# Designing a minibinder against the Stage 0 sporulation protein A homolog

The target is the Stage 0 sporulation protein A homolog from Eubacteriales, and the binder is a small helical protein.

Target sequence: MNILTWDGLADIDSFHGERVMIIDDNEINLEVMQTIFNDFGLHTDAFVSGQKALESYQNSEPFSYQFILIDLNLYGMDGYDIAKFIRSADRQDSKEIPIYAVTANLLPSAKMKATECEMNGYVDKPVNYAALLEMIHSVLGV

Starting binder: DEEEEEERDERRERKEKFQERFERIAERLRERIEEIKEGSPDGDNRERDIETLEAVIEFLIFIAEILKEAEQ

The predicted pose of the binder on its target:
């Protein structure tokens, strides 16, 4: 769905510090995404490592993170394993947090695996940032 | 009437703020490209990183142009 009409984007209100997590081992991808998200008012925590992302999640208060984006092609820890870890955590937000995969791999097997790991959906590469911001706005209900 | 005029002013102000945001982000990304070009040559990632930044910049400029056309 192309949602790049000026009416839709022009009506997006700024965010108000909602805390989001982004995980990608490509530092430029993280820098771009964090710059854009923060400009629109999100509080973005960026991690090059799944291990450090999970440590931050474990150390956070329940419901502090309101949205998680995970690049599926990570060095070391598999992005699907990160989602499974969060979903299996013994805390109130483990089943509630929206988790979306960022991927260029649209094969049915990848979609099935994301569903098995209880991810909420996908963001295609290359990233359409206007569509992504609108999706986050909708998911957070703001 | 005053209520209708006030609503038009608010809508125009929001569009100008979004246009300015996208232009600022694009300029910041252009500066980042120049930093990468001036840094140590890292053949494997430099071109990929610049291409990524250029694609985002082109997208932000496209959105800013749409916002300008909507003001007409």
């Amino acid at each position: 769905m192309n949602i790049l009409t000026w009416d839709g984007l022009a009506d997006i209100d700024s965010f108000h510090g909602e805390r989001v997590m982004i995980i990608d081992d490509n530092e430029i991808n993280l820098e771009v995404m964090q710059t854009i998200f923060n400009d629109f008012g999100l509080h973005t925590d960026a991690f090059v490592s799944g291990q450090k992302a999970l440590e931050s999640y474990q150390n956070s208060e329940p419901f502090s993170y309101q949205f998680i984006l995970i690049d599926l092609n990570l060095y070391g820890m598999d992005g699907y394993d990160i989602a499974k870890f969060i979903r299996s955590a013994d805390r109130q937000d483990s089943k509630e947090i929206p988790i979306y995969a960022v991927t260029a791999n649209l094969l049915p097997s990848a979609k099935m695996k994301a569903t098995e790991c209880e991810m909420n959906g996908y963001v295609d590469k290359p990233v359409n940032y206007a569509a992504l911001l609108e999706m986050i706005h909708s998911v957070l209900g703001v | 009437d005053e209520e209708e005029e006030e609503e038009r002013d608010e809508r125009r102000e929001r569009k100008e703020k979004f246009q300015e945001r996208f232009e600022r982000i694009a300029e910041r990304l252009r500066e980042r490209i120049e930093e990468i070009k001036e840094g140590s040559p890292d053949g494997d990632n430099r071109e990929r990183d610049i291409e990524t930044l250029e694609a985002v910049i082109e997208f932000l400029i496209f959105i800013a142009e749409i916002l300008k056309e909507a003001e007409q």

Every structure and every outcome below is a model's computed view of the interface, not a laboratory measurement.

## Lys15→Val + Arg48→Val + Phe59→Leu

This triple mutant comes out level with the incumbent, the starting binder, in the prediction, so the incumbent stays. In the first helix, Lys15 lies along target Trp6 and Ala10; Val15 keeps only Trp6. In the second helix, Arg48 grazes target Asn26, and Val48 finds no lasting partner. Phe59, also in the second helix, trades its contact with target Asn128 for a slight touch on Val127. Binder Ala70 also loses its contact with Trp6. The contacts thin out without a predicted cost, and they do not explain why.

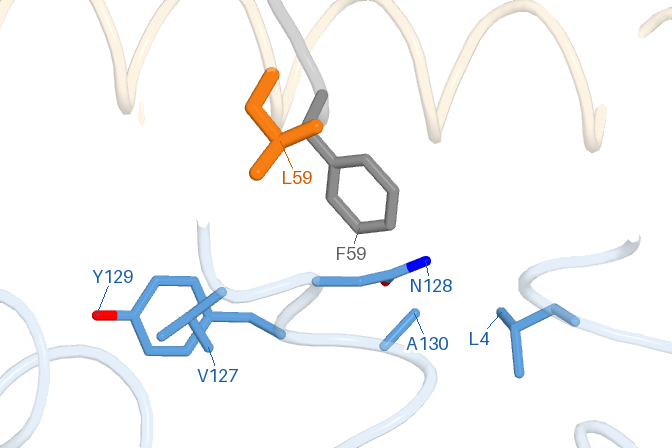
Phe59→Leu in close-up, with the old side chain in gray, the new one in orange and target residues Leu4, Val127, Asn128, Tyr129 and Ala130 in blue. Throughout, dashed lines are the polar contacts of just the one model drawn; the description keeps to bonds found in a majority of the models.

## Arg21→Lys + Asp49→Glu + Ala70→Val

The model rates this mutant less likely to bind, and the incumbent stays. Arg21, in the first helix, hydrogen-bonds to target Ser14 and lies against Asp39. Lys21 instead hydrogen-bonds to the backbone of Asp39 and rests on Phe40. In the second helix, residue 49 stays against target Ile28 and residue 70 against Trp6, whichever side chain they carry. Binder Lys15 loses Ala10. The lost Ser14 bond may contribute, but with three substitutions made together, none can be singled out.

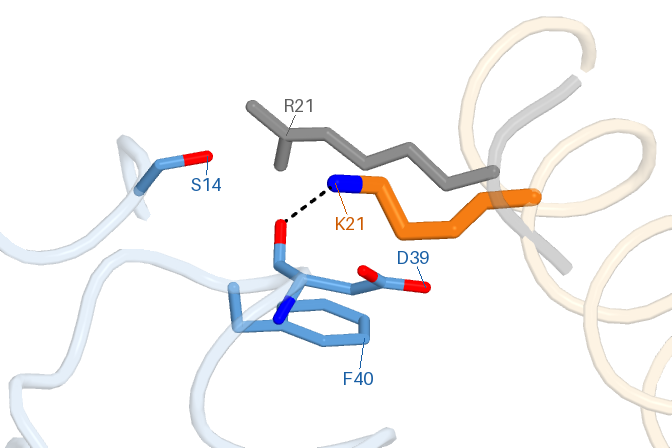
Arg21→Lys in close-up, with target residues Ser14, Asp39 and Phe40.

## Asp49→Glu + Phe59→Ile + Ala70→Trp

Predicted affinity decreases with these three second-helix substitutions, which are not kept. Glu49 holds the contact with target Ile28 that Asp49 had. Phe59 packs against target Asn128, whereas Ile59 only brushes Pro126 and Val127. Trp70 keeps Trp6 and adds Thr5, and binder Leu60 gains Tyr129. Across the interface, binder Lys15 loses Ala10 and Arg21 loses its hydrogen bond to Ser14. The losses may outweigh the gains, though the contacts cannot say which substitution is responsible.

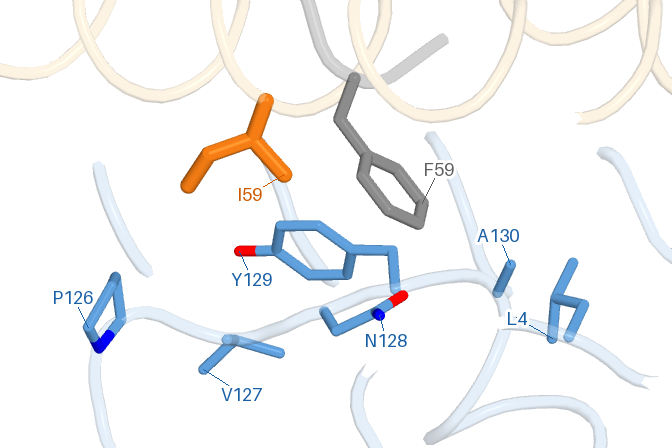
Phe59→Ile in close-up, with target residues Leu4, Pro126, Val127, Asn128, Tyr129 and Ala130.

## Phe59→Leu

Tested alone, this substitution leaves the prediction essentially unchanged, and the incumbent keeps Phe59. Both side chains pack against target Asn128 from the second helix, and binder Ile63 picks up a contact with Ala130. Leucine is smaller than phenylalanine but still hydrophobic, which is probably enough at this spot.

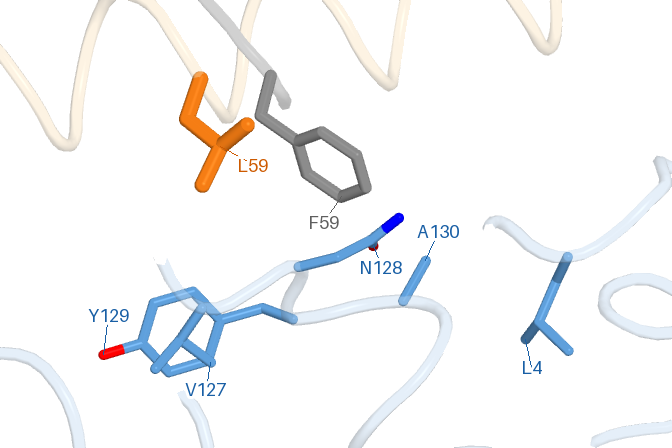
Phe59→Leu, tested alone, in close-up, with target residues Leu4, Val127, Asn128, Tyr129 and Ala130.

## Phe22→Tyr + Arg24→Asn + Leu67→His

This mutant is predicted to destabilize the complex severely, and it is dropped. In the incumbent, Phe22 sits on target Phe40 and Arg24 forms a salt bridge with target Asp39, both from the first helix, while Leu67 covers target Trp6 from the second. After the substitutions, the model cannot place any of the three new side chains with confidence. Arg24→Asn removes a positive charge facing Asp39, and the other two changes put polar groups where hydrophobic ones sat. Any of these could hurt, and the combination does not separate them.

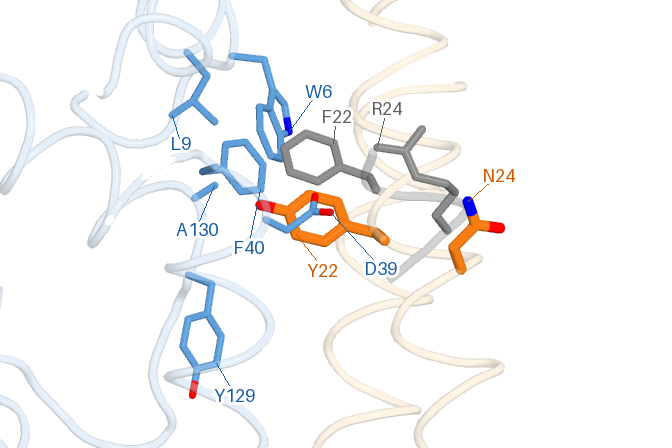
Phe22→Tyr and Arg24→Asn in close-up, with target residues Trp6, Leu9, Asp39, Phe40, Tyr129 and Ala130.

## Phe22→Ala

The complex is predicted to be less stable with this single substitution, so Phe22 remains. In the first helix, Phe22 packs on target Phe40; the model has no confident position for Ala22. The likely reason is size: alanine is too small to replace the hydrophobic surface of a phenylalanine ring.

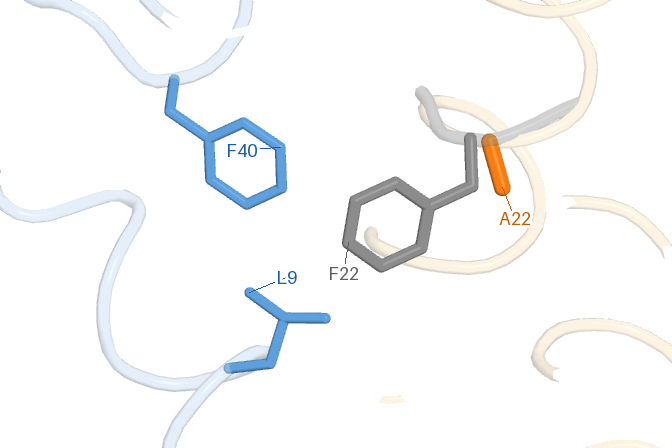
Phe22→Ala in close-up, with target residues Leu9 and Phe40.

## Leu29→Phe

This mutant comes out ahead in the prediction and becomes the new incumbent, carrying Phe29 forward. Leu29, in the first helix, has no lasting contact with the target. Phe29 packs against target Val32, Thr35 and Ile36. The gain comes despite losses elsewhere: binder Lys15 leaves Ala10, Phe18 leaves Ile12, and Arg21 gives up its hydrogen bond to Ser14. The larger, aromatic side chain probably helps by covering hydrophobic surface that leucine leaves untouched.

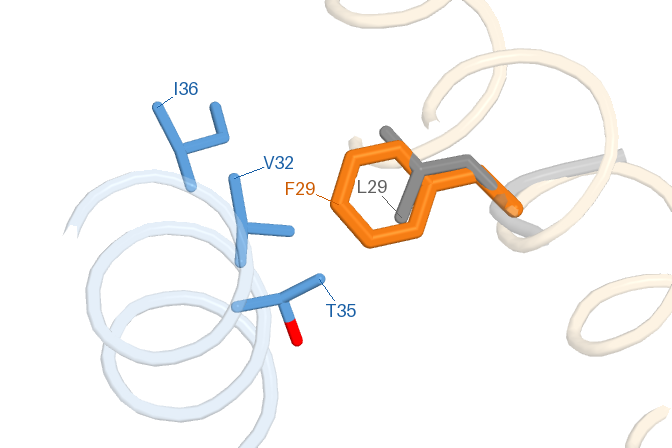
Leu29→Phe in close-up, with target residues Val32, Thr35 and Ile36.

## Arg28→Tyr + Phe29→Glu + Ala70→Trp

By the model, this mutant is far less likely to bind, and the incumbent holds. Arg28 only skims target Thr35, while its first-helix neighbor Phe29 packs on Val32, Thr35 and Ile36. Ala70, near the end of the second helix, now has no steady partner. None of the three replacements gets a confident position. Glu29 puts a negative charge where an aromatic ring met largely hydrophobic surface, a plausible cause of the loss, but the other two substitutions could share in it.

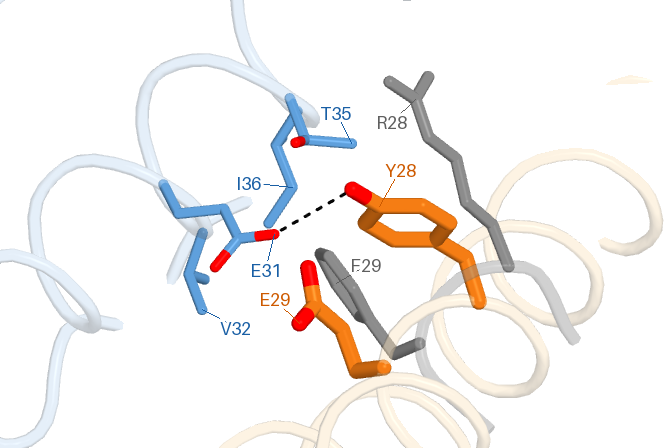
Phe29→Glu and Arg28→Tyr in close-up, with target residues Glu31, Val32, Thr35 and Ile36.

## Ala70→Gly

Predicted affinity holds steady, and Ala70 stays in the incumbent. Neither alanine nor glycine makes a lasting target contact from this second-helix position. With nothing lost at the interface, a flat result is unsurprising.

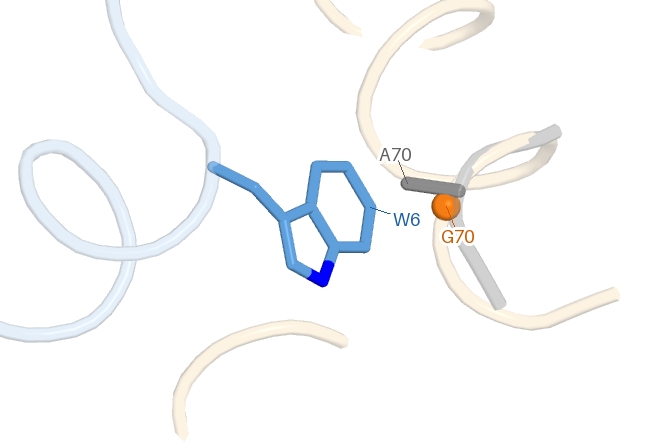
Ala70→Gly in close-up, with target residue Trp6.

## Asp49→Asn + Phe62→Met + Leu67→Ala

Here the mutant falls behind the incumbent in the prediction and is set aside. All three positions lie in the second helix. Asn49 stays against target Ile28, residue 62 has no steady target contact before or after, and Ala67 still meets Trp6, as Leu67 did. Binder Arg14 even gains a hydrogen bond to the backbone of Ala10. Alanine offers Trp6 less hydrophobic surface than leucine, which may matter, but the listed contacts do not account for the drop.

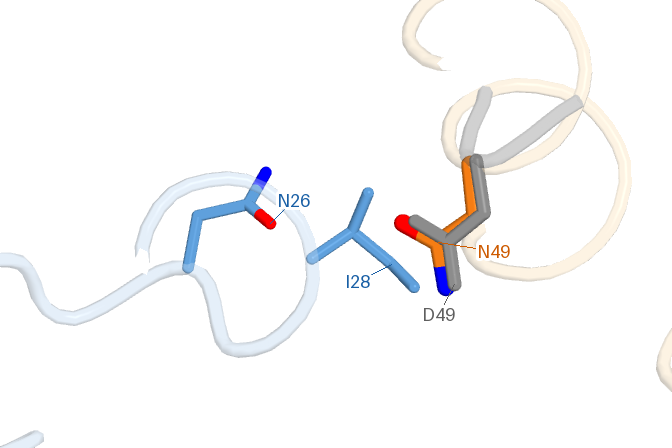
Asp49→Asn in close-up, with target residues Asn26 and Ile28.

## Phe59→Leu, with Phe29 in place

Repeated in the current incumbent, this substitution again makes no real difference to the prediction, and Phe59 is retained. Phe59 packs on target Asn128, while Leu59 lightly touches Val127 and Asn128. Elsewhere, binder Phe18 gains Ile12 and Ile25 gains Ile36. Those new contacts may offset the weaker one at residue 59.

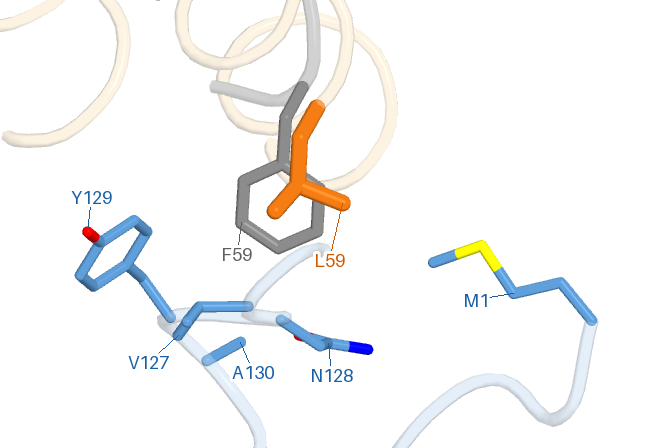
Phe59→Leu, with Phe29 in place, in close-up, with target residues Met1, Val127, Asn128, Tyr129 and Ala130.

## Phe18→Trp

Neither better nor worse by the model, this mutant does not displace the incumbent. Phe18, in the first helix, packs on target Leu9 and Phe40. Trp18 keeps both, adds Ile12, and hydrogen-bonds to the backbone of Ile12. Binder Arg11 gains a salt bridge with Asp11, Arg14 a hydrogen bond to the backbone of Ala10, and Lys15 a contact with Ala10. Both residues are large and aromatic, which fits the tie, but the contacts do not show why so many additions bring no predicted benefit.

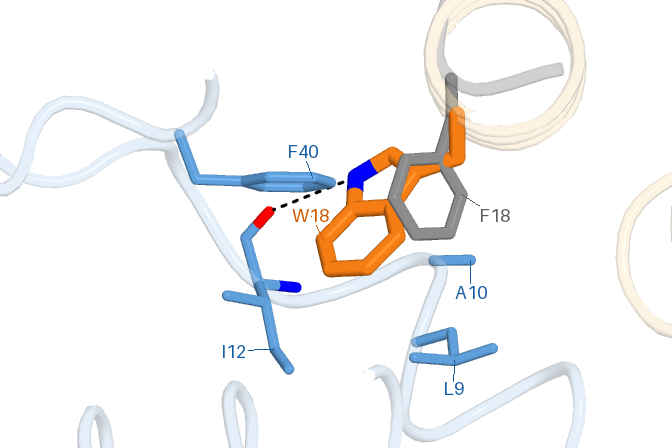
Phe18→Trp in close-up, with target residues Leu9, Ala10, Ile12 and Phe40.

## Arg21→His

This substitution is predicted to be neutral, and the incumbent keeps Arg21. From the first helix, Arg21 forms salt bridges with target Asp13 and Asp39 and packs on Asp39 and Phe40. His21 loses the salt bridges but hydrogen-bonds to Asp39 and still packs on both Asp39 and Phe40. Binder Arg14 gains a hydrogen bond to the backbone of Ala10, Lys15 gains Ala10, and Phe18 gains Ile12. Histidine's ring can both hydrogen-bond and pack, which may be why it stands in for arginine.

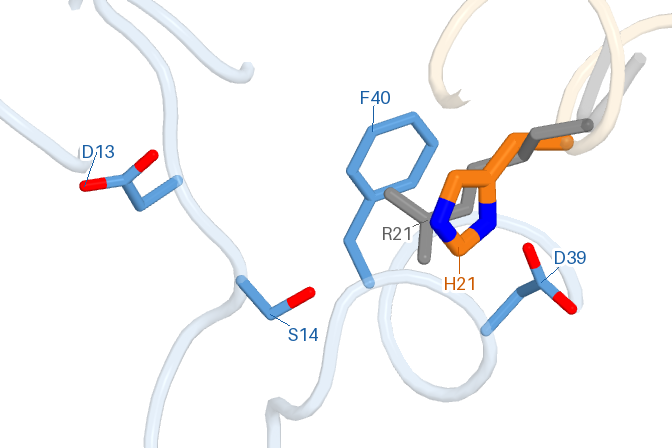
Arg21→His in close-up, with target residues Asp13, Ser14, Asp39 and Phe40.

## Arg21→Asn

The asparagine version is predicted to destabilize the complex, and it is not adopted. Asn21 keeps its packing on target Asp39 but loses Phe40 and the salt bridges with Asp13 and Asp39. A new salt bridge between binder Arg14 and Asp13 does not make up the difference. Asparagine is short and uncharged, so it probably cannot replace either the charge or the reach of arginine.

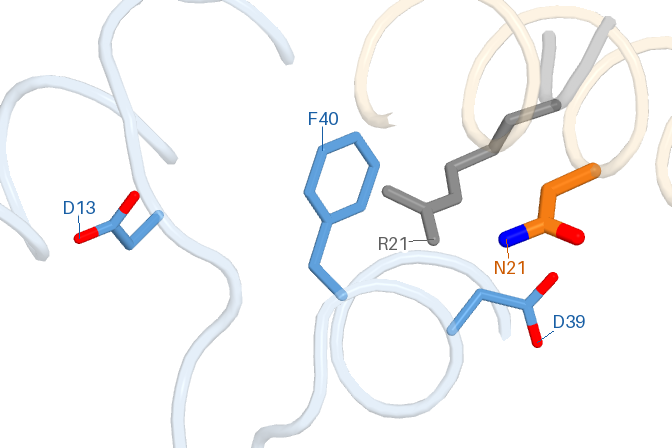
Arg21→Asn in close-up, with target residues Asp13, Asp39 and Phe40.

## Ala70→Val

The prediction barely moves with this substitution, and the incumbent is unchanged. Ala70 has no steady target contact, whereas Val70 packs on target Trp6. The added hydrophobic contact is perhaps too small to count at this second-helix position.

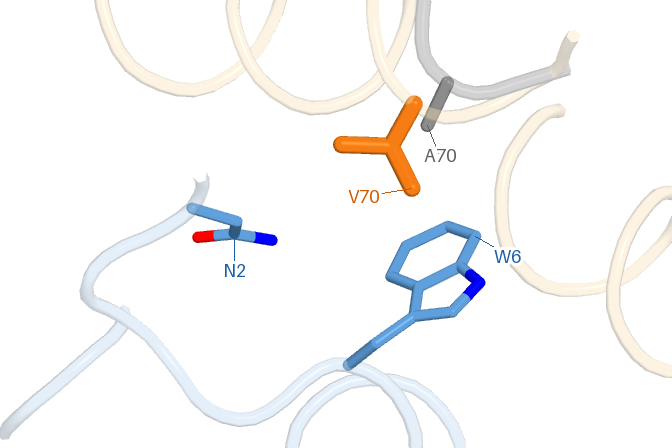
Ala70→Val in close-up, with target residues Asn2 and Trp6.

## Arg32→Asn

A large drop in predicted affinity follows this single substitution, and Arg32 stays. Arg32, in the first helix, packs on target Glu31 and forms a salt bridge with it. Asn32 has no confident position. The simplest inference is charge: asparagine cannot form a salt bridge with the negative Glu31.

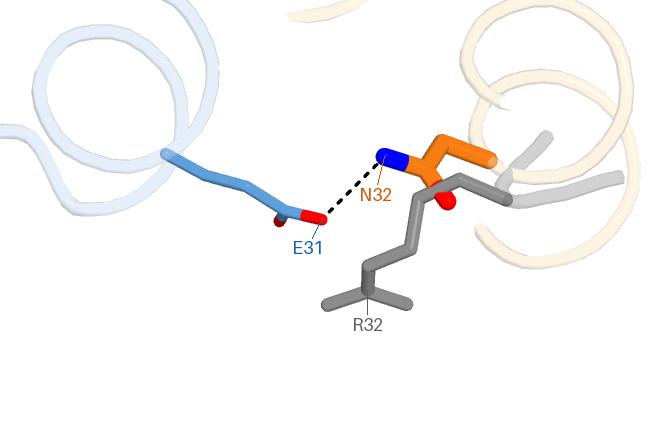
Arg32→Asn in close-up, with target residue Glu31.

## Leu53→Arg

This mutant ranks far behind the incumbent in the prediction and is rejected. Leu53 packs on target Ile28 from the second helix, and the model finds no confident position for Arg53. A charged side chain is probably a poor replacement for a hydrophobic one facing isoleucine.

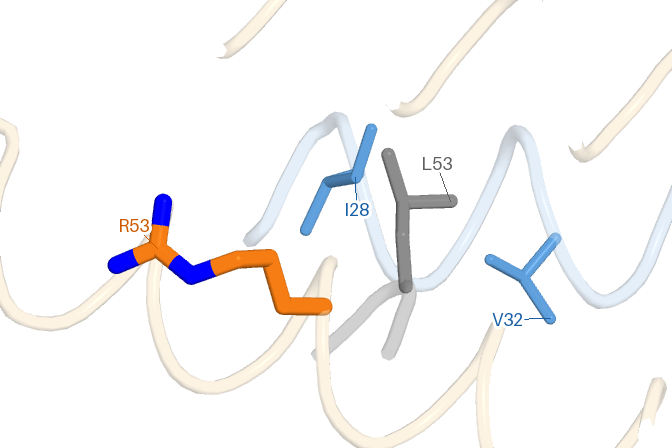
Leu53→Arg in close-up, with the variant laid onto the earlier design's pose and target residues Ile28 and Val32.

## Lys15→Leu + Glu47→Ala + Ile66→Leu

Together these substitutions are predicted to stabilize the complex, and all three are carried into a new incumbent. In the first helix, Lys15 barely reaches target Trp6, while Leu15 packs on Leu9 and Ala10. In the second, residue 47 has no steady target contact before or after, and Leu66 makes a slight touch on Trp6 where Ile66 made none. Binder Phe18 also gains Ile12. Leucine's hydrophobic match to Leu9 and Ala10 is a likely contributor, though the three changes are not separated.

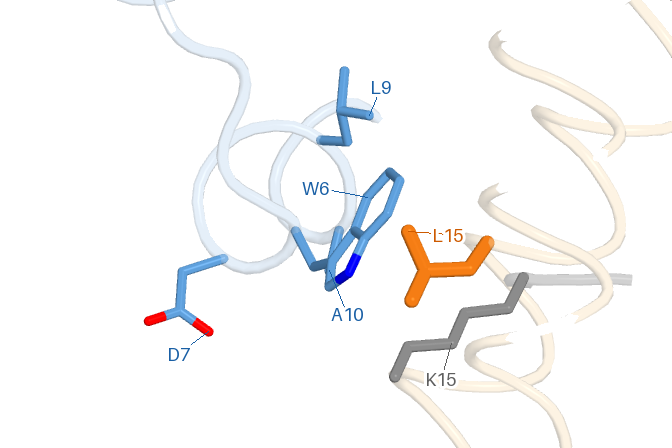
Lys15→Leu in close-up, with target residues Trp6, Asp7, Leu9 and Ala10.

## Arg11→Asp + Asp49→Asn + Thr52→Ile

The model considers this mutant less likely to bind, and the incumbent remains. In the first helix, Arg11 forms a salt bridge with target Asp7 and packs on Ala10; Asp11 has no steady contact. In the second helix, Asn49 and Ile52 both stay on target Ile28, as Asp49 and Thr52 did. Binder Leu66 gains Ile3, while Lys17 loses its salt bridge with Asp13. Placing a negative charge near Asp7 is a plausible cause, but the other substitutions cannot be cleared.

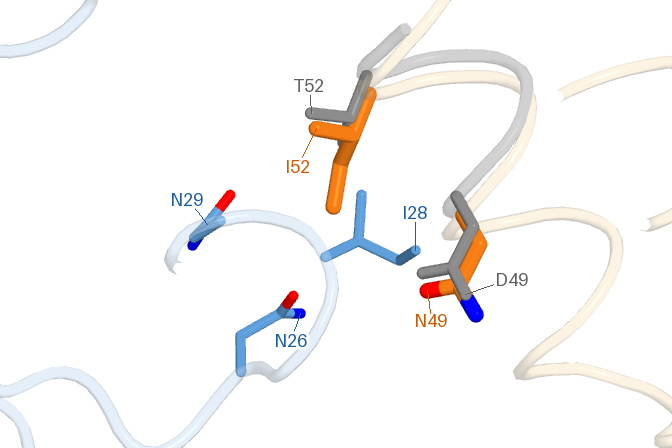
Thr52→Ile and Asp49→Asn in close-up, with target residues Asn26, Ile28 and Asn29.

## The best design

The overall best is the incumbent carrying Leu29→Phe, Lys15→Leu, Glu47→Ala and Ile66→Leu. It is predicted to bind far better than the starting binder, with a confidently modelled interface.

Best binder: DEEEEEERDERRERLEKFQERFERIAERFRERIEEIKEGSPDGDNRARDIETLEAVIEFLIFIAELLKEAEQ

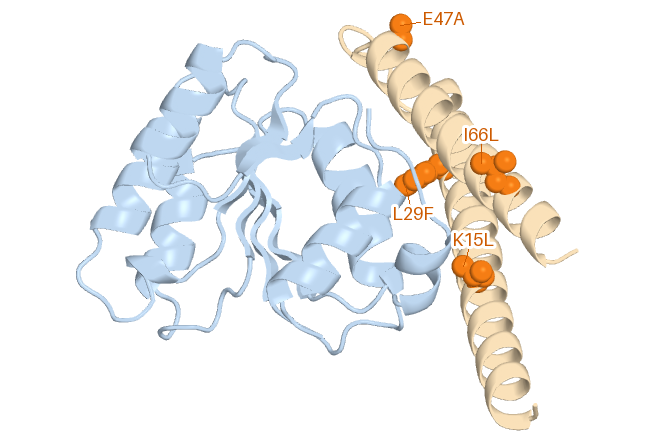
The whole final complex, with the target in pale blue, the binder in pale orange and the side chains that differ from the start as orange spheres.

## What this target wants from a binder

The predictions favor a first helix that alternates hydrophobic and positively charged contacts. Residue 22 wants a large hydrophobic side chain against target Phe40, since alanine alone costs predicted affinity. Residue 18 accepts phenylalanine or tryptophan. Residue 29 favors phenylalanine over leucine, covering Val32, Thr35 and Ile36. Leucine at residue 15 looks favorable beside Leu9 and Ala10, but it was tested only alongside other changes.

Positive charge suits the acidic target residues. Arg32, facing Glu31, has the clearest support, because asparagine there is predicted to be very damaging. At residue 21, near Asp39 and Phe40, arginine and histidine score alike and asparagine does worse. Arg11 and Arg24 pair with Asp7 and Asp39, but their replacements were never tested alone.

On the second helix, residue 53 needs a hydrophobic side chain against Ile28, and arginine is strongly disfavored. Residue 59 tolerates phenylalanine or leucine near Asn128, and residue 70 tolerates alanine, glycine or valine. Leu67 meets Trp6, yet its own importance remains unresolved. Asp49 is best left alone for now: glutamate and asparagine appear there only in mutants that fall behind, always with other substitutions.

What to avoid, by these predictions, is shrinking Phe22, removing the charge at Arg32, or placing a charge at residue 53. More contacts do not guarantee a better prediction, as Phe18→Trp shows.